# Designing a minibinder against a clostridial DUF1819 protein

A negatively charged aspartate sits in a short loop near the C-terminus of our target, a DUF1819 family protein from Clostridia. A helix runs into that loop, and strands follow it.

Target sequence: MRIVGLDRFLKGEWLDKTMEIASNESDISLIRETLEEYLKQEIPGDITRRKARDKLMAIWVNIPEELECIKSEAIILSNKVFNQERLLLHWTMMFAVYPIFRDISTIIGAITDFQDDVTLSLVEKRIYEIWGERSTVKYAVQKIMSSMVDWQVLERRGNGKFKKKTPIKIENTSLKLLYLKAYLSVNNKDYIEFFKANNIKSVFPFEIQYKMEDFALSDEFALVKMGSDVAISLA

Starting binder: MNSREKAAVLKRILDALVMELVDKAQQKLKIKAKIKRGEATGAERQRLKELQEESDRVKAAWYYFKPFYDREMAKIAAQ

Predicted complex (target, then binder):
Amino acid sequence: MRIVGLDRFLKGEWLDKTMEIASNESDISLIRETLEEYLKQEIPGDITRRKARDKLMAIWVNIPEELECIKSEAIILSNKVFNQERLLLHWTMMFAVYPIFRDISTIIGAITDFQDDVTLSLVEKRIYEIWGERSTVKYAVQKIMSSMVDWQVLERRGNGKFKKKTPIKIENTSLKLLYLKAYLSVNNKDYIEFFKANNIKSVFPFEIQYKMEDFALSDEFALVKMGSDVAISLA
Amino acid sequence: MNSREKAAVLKRILDALVMELVDKAQQKLKIKAKIKRGEATGAERQRLKELQEESDRVKAAWYYFKPFYDREMAKIAAQ
């Protein structure tokens, strides 16, 4: 039975602070203590605070070795990107670390291709098909979607009722490539067809358009002709 | 030429530069595969270095022309 993992409300400000602390310190114990001290101002209850702290640490600090290159690049970009596009850094890390976040994001993206309205019950129905009907899964959906309201990518319209807000356009090429690297990594892929890269559902609150020059000019990717098809490959 | 005509010519230049990068990338990948297998000759290792230098020059050309294209597209959008 898979561990759900991401089952806490996380404010966007907490994600930003965690990213900032992680960019300025390498000692895991010092990062944890600094984050705990910050969160004392935000979360009075010890148990609730510790659980939120641990999720933030798992997203930005205590990551699997295979994700270290993605984290390192994300931290570099955090010092160059200061508009709404910064949310993609957090999205990329949560997507890379938490399978439940990947699946919930993909479900919401698929629903909102056809309509702006999305409900807890519809997301729960779809996620139960993947994760099983468990109280921890139900709780995770509630907390993740509440977090998405704080991140201003969903608007609360009533009890368990949400609406997709205007997508965040991603124009920074390095951000677009970072997200794609994370996508390929978690799916154990060395390549993706070009048109499929432009149809990834888990990007739902973002509008990402990949162009051939994004890859042709990169040292990290290559475009490969495969008969009539074009694929994006890691170099 | 008017802005639409200039943009069309610049787009063809940019597209040609991208396609040249694609062709060179495929050639580099073939040599890199030989290196990984321990089968690359000294000539092939030298050719890989030359391909990289050639690619860098093509990228520089793309970055040179891109601002001109963007300027013409901005003029078109303002109409």
């Amino acid at each position: 039975m898979r561990i759900v993992g991401l089952d806490r409300f996380l404010k966007g400000e907490w994600l930003d602070k965690t990213m900032e602390i992680a960019s300025n310190e390498s000692d895991i114990s010092l990062i944890r203590e600094t984050l705990e001290e910050y969160l004392k101002q935000e979360i009075p209850g010890d148990i609730t605070r510790r659980k939120a702290r641990d999720k933030l640490m798992a997203i930005w600090v205590n990551i699997p070795e295979e994700l270290e290159c993605i984290k390192s690049e994300a931290i570099i970009l955090s010092n160059k990107v200061f508009n709404q596009e910064r949310l993609l850094l957090h999205w990329t890390m949560m997507f890379a670390v938490y399978p439940i976040f990947r699946d919930i994001s993909t479900i919401i993206g698929a629903i909102t291709d056809f309509q702006d309205d999305v409900t807890l019950s519809l997301v729960e129905k779809r996620i139960y098909e993947i994760w099983g009907e468990r109280s921890t899964v139900k709780y995770a959906v509630q907390k993740i979607m509440s977090s998405m309201v704080d991140w201003q990518v969903l608007e609360r319209r009533g009890n368990g009722k949400f609406k997709k807000k205007t997508p965040i356009k991603i124009e920074n090429t390095s951000l677009k490539l970072l997200y794609l690297k994370a996508y390929l990594s978690v799916n154990n892929k060395d390549y993706i067809e070009f048109f499929k890269a432009n149809n990834i559902k888990s990007v739902f609150p973002f509008e990402i358009q990949y162009k051939m020059e994004d890859f042709a000019l990169s040292d990290e990717f290559a475009l490969v002709k495969m008969g009539s098809d074009v694929a994006i490959s890691l170099a | 030429m008017n802005s639409r005509e200039k943009a069309a010519v610049l787009k063809r230049i940019l597209d040609a530069l991208v396609m040249e990068l694609v062709d060179k990338a495929q050639q580099k990948l073939k040599i890199k595969a030989k290196i990984k297998r321990g089968e690359a000759t000294g000539a092939e290792r030298q050719r890989l270095k030359e391909l990289q230098e050639e690619s860098d020059r093509v990228k520089a050309a793309w970055y040179y022309f891109k601002p001109f294209y963007d300027r013409e597209m901005a003029k078109i959008a303002a109409q």

The binder had 79 residues, so any higher residue number, such as that of Asp219, belongs to the target. Each variant was made from, and compared with, the best design so far, called the parent sequence. All structures and outcomes here were computed, and none was tested at the bench.

## 1. Position 26

The first mutation put phenylalanine in place of Gln26, in the binder's first helix. The starting design had no reliable placement on the target, so the glutamine had no known partner. Predicted binding was weaker. The binder remained unplaced, leaving no contacts to explain the drop.

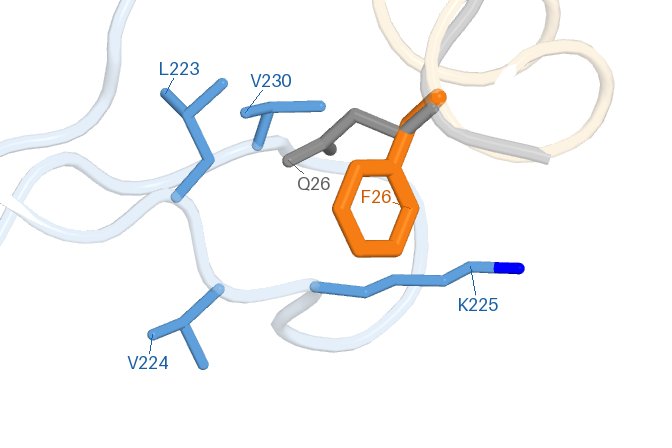
Phenylalanine in place of Gln26 near target Leu223, Val224, Lys225 and Val230, with the old binder laid onto the new pose (old side chain gray, new orange, target blue). Each close-up shows one of several predicted models, with close polar atoms joined by dashes; a bond that most other predictions lack is treated as absent in the text.

## 2. Positions 29 and 59

This variant had tryptophan in place of Leu29 and, in the second helix, glutamate in place of Lys59. Neither original had established contacts. The pair was computed to be unfavorable. With the pose still uncertain, neither the added bulk nor the reversed charge could be singled out.

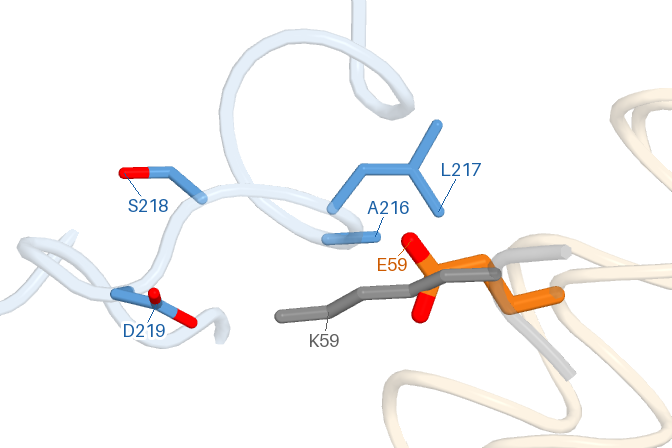
Glutamate in place of Lys59, with target Ala216, Leu217, Ser218 and Asp219.

## 3. Position 59

Next came tyrosine in place of Lys59, whose partners were unknown. By the model, this variant was less likely to bind. Trading a flexible, positive side chain for an aromatic one produced no dependable interface.

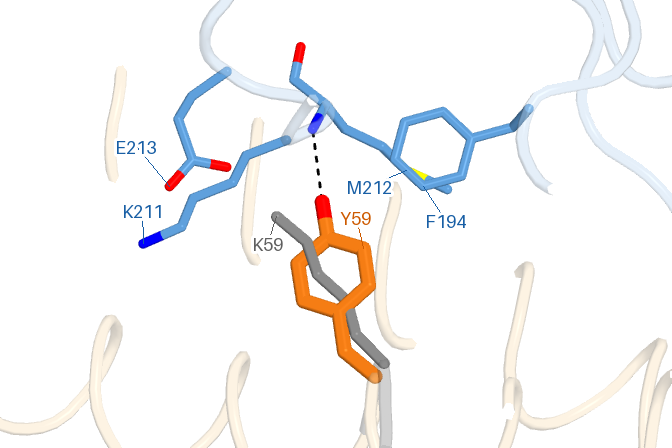
Tyrosine in place of Lys59 near target Phe194, Lys211, Met212 and Glu213, with the old binder laid onto the new pose.

## 4. Positions 22 and 59

Lysine in place of Val22, in the first helix, was paired with asparagine in place of Lys59. Neither old residue had a defined contact. Predicted binding was reduced, and the binder again found no settled position that might show why.

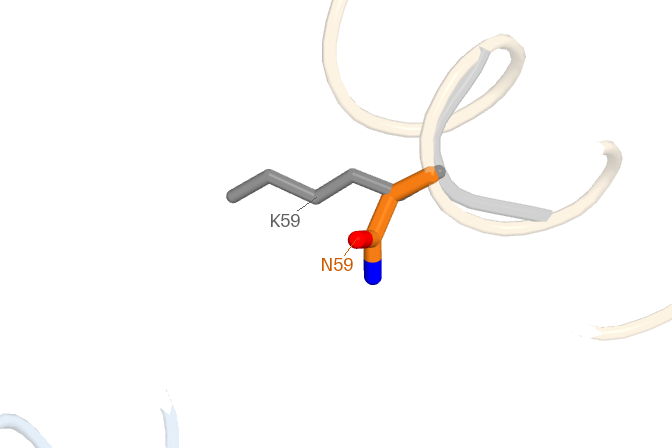
Asparagine in place of Lys59, with the old binder laid onto the new pose and no target residue close enough to draw.

## 5. Positions 26 and 59

Histidine in place of Gln26 accompanied tyrosine in place of Lys59, both at positions without known partners. The combination was predicted to be damaging. As with the tyrosine alone, no trustworthy pose emerged.

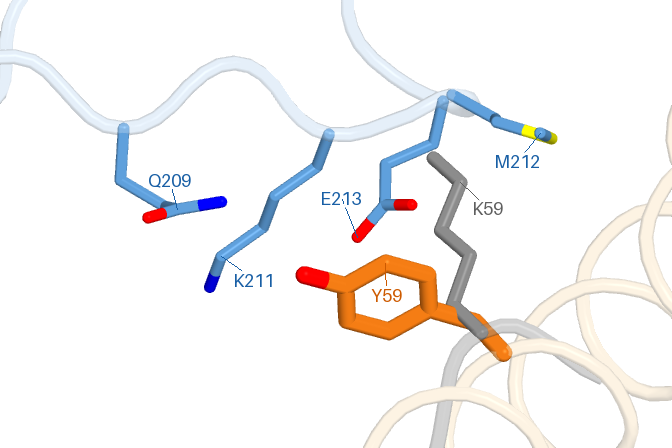
Tyrosine in place of Lys59 near target Gln209, Lys211, Met212 and Glu213, with the old binder laid onto the new pose.

## 6. Positions 21 and 26

The first helix received tryptophan in place of Leu21 and histidine in place of Gln26, neither of which had assignable contacts. Predicted binding was weaker. Rings can offer broad packing surfaces, but these gave the binder no definite seat.

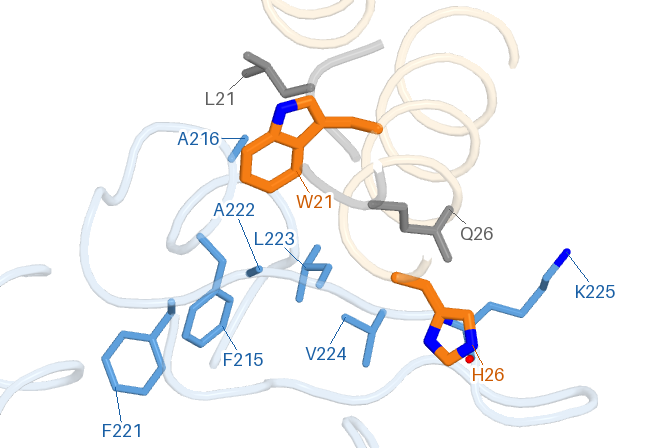
Tryptophan in place of Leu21 and histidine in place of Gln26, with target Phe215, Ala216 and Phe221 through Lys225.

## 7. Positions 19 and 21

This variant carried aspartate in place of Met19 and methionine in place of Leu21, both first-helix residues without established partners. The change was computed to be unfavorable. Its pose was too uncertain to suggest a cause, and the starting design remained the parent sequence.

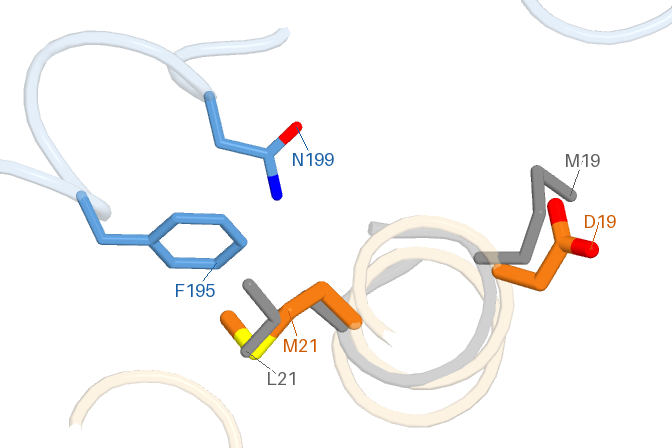
Aspartate in place of Met19 and methionine in place of Leu21, with target Phe195 and Asn199 and the old binder laid onto the new pose.

## 8. Positions 25 and 59

Lysine in place of Ala25, in the first helix, came with arginine in place of Lys59. Neither old residue had a known contact. Predicted binding was far stronger, and this became the parent sequence.

The binder now had a well-defined pose. Lys25 lay against Ala216 and Leu223 and hydrogen-bonded to the backbone of Ser218 and Phe221. Arg59 packed against Leu217, hydrogen-bonded to its backbone and formed a salt bridge with Asp219. The end of a helix and its adjoining loop often leave carbonyl oxygens exposed, which probably suited these positive side chains. This variant alone could not divide the credit.

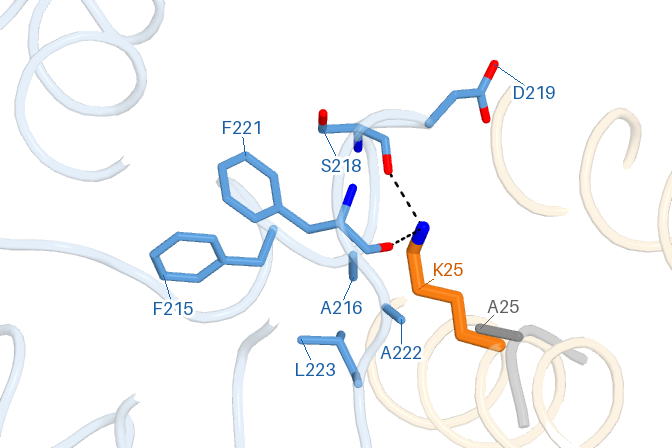
Lysine in place of Ala25, with target Phe215, Ala216, Ser218, Asp219 and Phe221 through Leu223.

## 9. Position 55

The second helix received tyrosine in place of Ser55, which had made no lasting contact with the target. Predicted binding was improved, and the tyrosine was carried forward.

Tyr55 hydrogen-bonded to the backbone of Ala216 and Leu217, presumably because its hydroxyl reached farther than serine's. Lys25 added backbone bonds to Phe215 and Ala216, plus packing against Ala222. The gain came even though binder Val22 lost touch with Met212 and Lys225, and binder Asp23 lost its salt bridge to Lys225.

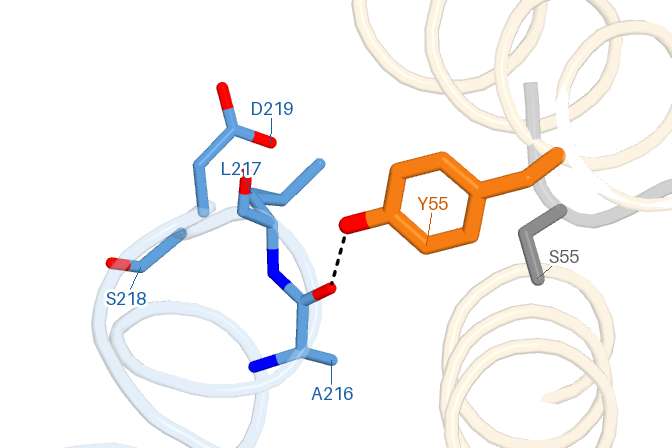
Tyrosine in place of Ser55, with target Ala216 through Asp219.

## 10. Positions 25 and 59

This variant had phenylalanine in place of Lys25 and histidine in place of Arg59. The lysine had bonded to the backbone around the loop, while the arginine had engaged Leu217 and Asp219. By the model, it was far less likely to bind, and the pose became unreliable. Phenylalanine's ring cannot donate hydrogen bonds, and histidine is shorter than arginine and mostly neutral, so either could have been responsible.

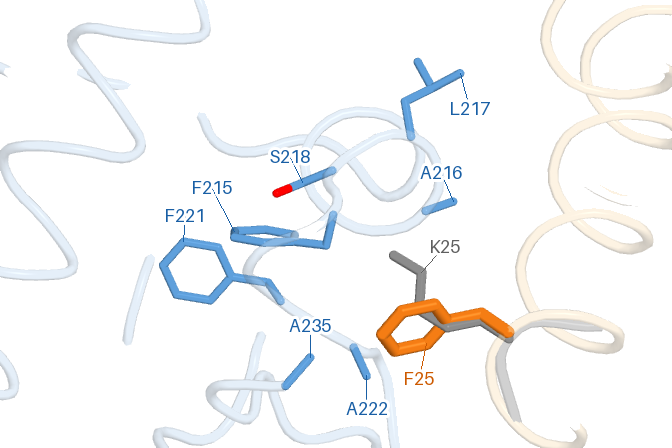
Phenylalanine in place of Lys25, laid onto the parent's pose, with target Phe215 through Ser218, Phe221, Ala222 and Ala235.

## 11. Positions 25 and 63

Glycine in place of the backbone-binding Lys25 was combined with phenylalanine in place of Tyr63, a second-helix residue resting against Leu217. Predicted binding was much reduced, with no clear placement left. Losing the lysine's whole side chain seemed the likelier cause, though the missing tyrosine hydroxyl was not tested separately.

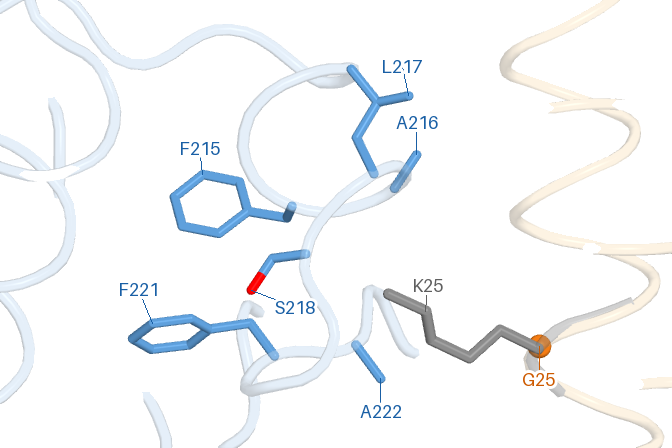
Glycine in place of Lys25, laid onto the parent's pose, with target Phe215 through Ser218, Phe221 and Ala222.

## 12. Positions 25 and 55

Here there was methionine in place of Lys25 and asparagine in place of Tyr55. Both originals had hydrogen-bonded to the target backbone. The pair was predicted to be severely damaging, and the defined interface disappeared. Methionine approaches lysine's length but lacks its charged tip, while asparagine may have been too short to stand in for tyrosine.

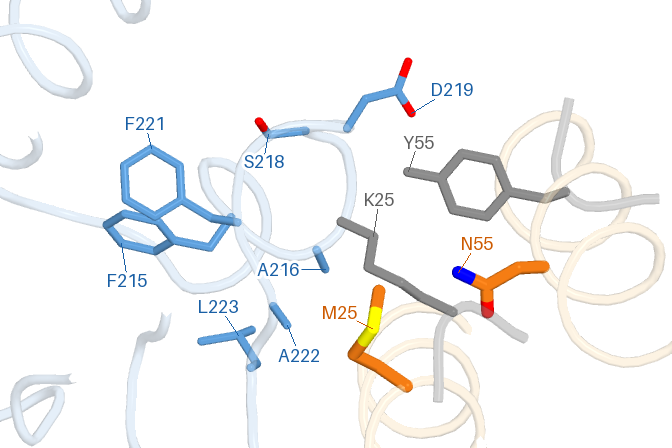
Methionine in place of Lys25 and asparagine in place of Tyr55, with target Phe215, Ala216, Ser218, Asp219 and Phe221 through Leu223.

## 13. Positions 21 and 59

Valine in place of Leu21 came with lysine in place of Arg59. The leucine had packed against Ala216 and Leu217, and the arginine had contacted Leu217 and Asp219. Predicted binding was far weaker, without a credible pose. Valine is shorter and less comfortable in a helix, and lysine offers fewer hydrogen-bond donors than arginine, so either conservative swap may have mattered.

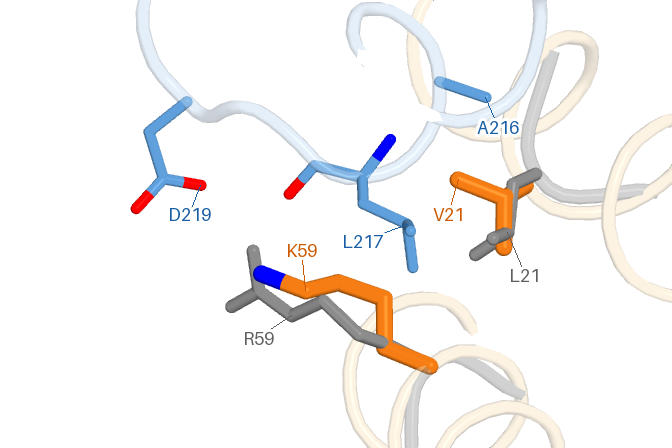
Valine in place of Leu21 and lysine in place of Arg59, laid onto the parent's pose, with target Ala216, Leu217 and Asp219.

## 14. Position 25

The only mutation was arginine in place of Lys25, which had bonded to the backbone of Phe215, Ala216, Ser218 and Phe221 and touched Ala222. It was computed to be highly unfavorable, and the binder lost its defined position. Positive charge was evidently not enough. Lysine's compact ammonium group probably fitted among the carbonyls in a way that arginine's broad, flat tip could not.

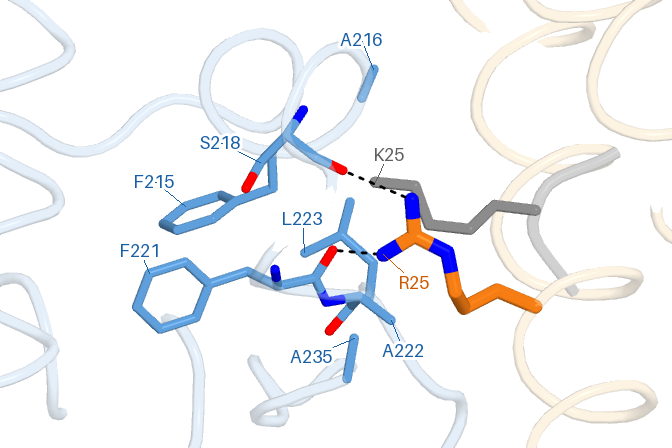
Arginine in place of Lys25, with target Phe215, Ala216, Ser218, Phe221 through Leu223 and Ala235.

## 15. Positions 25 and 55

Alanine in place of Lys25 and serine in place of Tyr55 restored the starting residues at two positions that had bonded to the target backbone. Predicted binding fell sharply, and no reliable pose remained. This sequence differed from variant 8 only at position 25, showing that Arg59 could not anchor the modelled complex without Lys25.

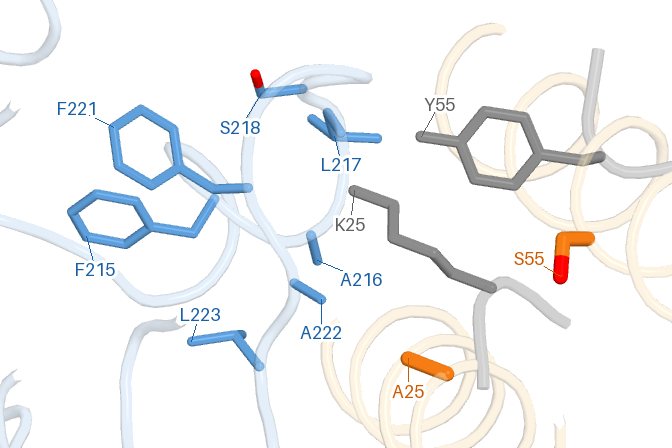
Alanine in place of Lys25 and serine in place of Tyr55, with target Phe215 through Ser218 and Phe221 through Leu223.

## 16. Positions 26 and 29

This variant had phenylalanine in place of Gln26, which had no persistent contact, and alanine in place of Leu29, which had grazed Ala222 and Ala235. The pair was predicted to be advantageous, and both mutations joined the parent sequence.

Phe26 spread across Leu223, Val224, Lys225 and Val230 on the target's strands, while Ala29 only brushed Leu223 and Val224. Binder Val22 regained Met212, though binder Trp62 lost contact with Glu213. Lys25 gave up its bond to Ala216 and its contact with Ala222, packing against Ala216 and Leu223 instead.

Covering this largely nonpolar patch plausibly helped. The same phenylalanine had been unfavorable in variant 1, so it may have needed an already anchored binder, the smaller neighbor at 29, or both.

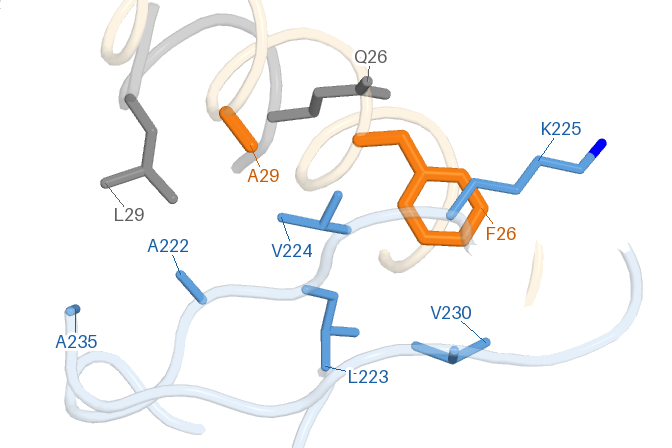
Phenylalanine in place of Gln26 and alanine in place of Leu29, with target Ala222 through Lys225, Val230 and Ala235.

## 17. Positions 26 and 59

Leucine in place of Phe26 was paired with lysine in place of Arg59. The phenylalanine had covered the strand patch, and the arginine had held Leu217 and Asp219. Predicted binding was weaker, so neither mutation was kept.

Leu26 retained Leu223, Val224 and Lys225 but missed Val230, while Lys59 reproduced the arginine's contacts. Binder Val18 lost Met212, and Tyr55 lost its bond to Leu217. Reduced coverage of the strands may explain the decline, although a cost from the lysine could not be excluded.

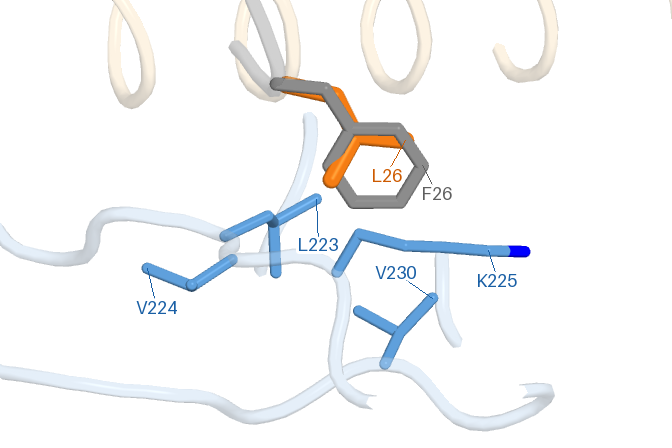
Leucine in place of Phe26, with target Leu223, Val224, Lys225 and Val230.

## What this target wants

The best design was variant 16, carrying Lys25, Phe26, Ala29, Tyr55 and Arg59. Its predicted binding was far stronger than that of the start, with a confidently modelled interface.

Final binder: MNSREKAAVLKRILDALVMELVDKKFQKAKIKAKIKRGEATGAERQRLKELQEEYDRVRAAWYYFKPFYDREMAKIAAQ

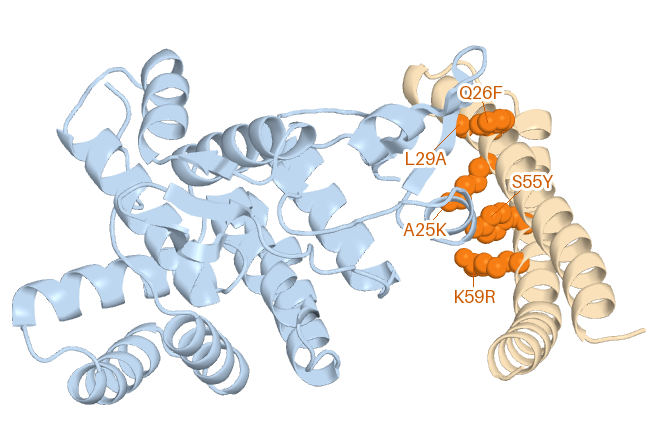
The final complex, with the target pale blue, the binder pale orange and side chains that differ from the start as orange spheres.

Above all, the predictions favored lysine at binder position 25, bonding to the target backbone at Phe215, Ser218 and Phe221. Beside it, they favored a long hydrogen-bond donor, tyrosine, at 55 and a positive side chain at 59 to meet Asp219, with arginine the best supported.

Nonpolar packing surrounded this polar center. Binder Val18 and Val22 met Met212, while Leu21 and Trp62 rested on Leu217. Once the binder was anchored, the predictions favored phenylalanine at 26 over the Leu223 to Val230 strand patch, together with a small residue at 29.

They argued against replacing Lys25, even with arginine. Shortening the side chains at 21, 26, 55 or 59 also looked risky, although those changes were tested only in combination.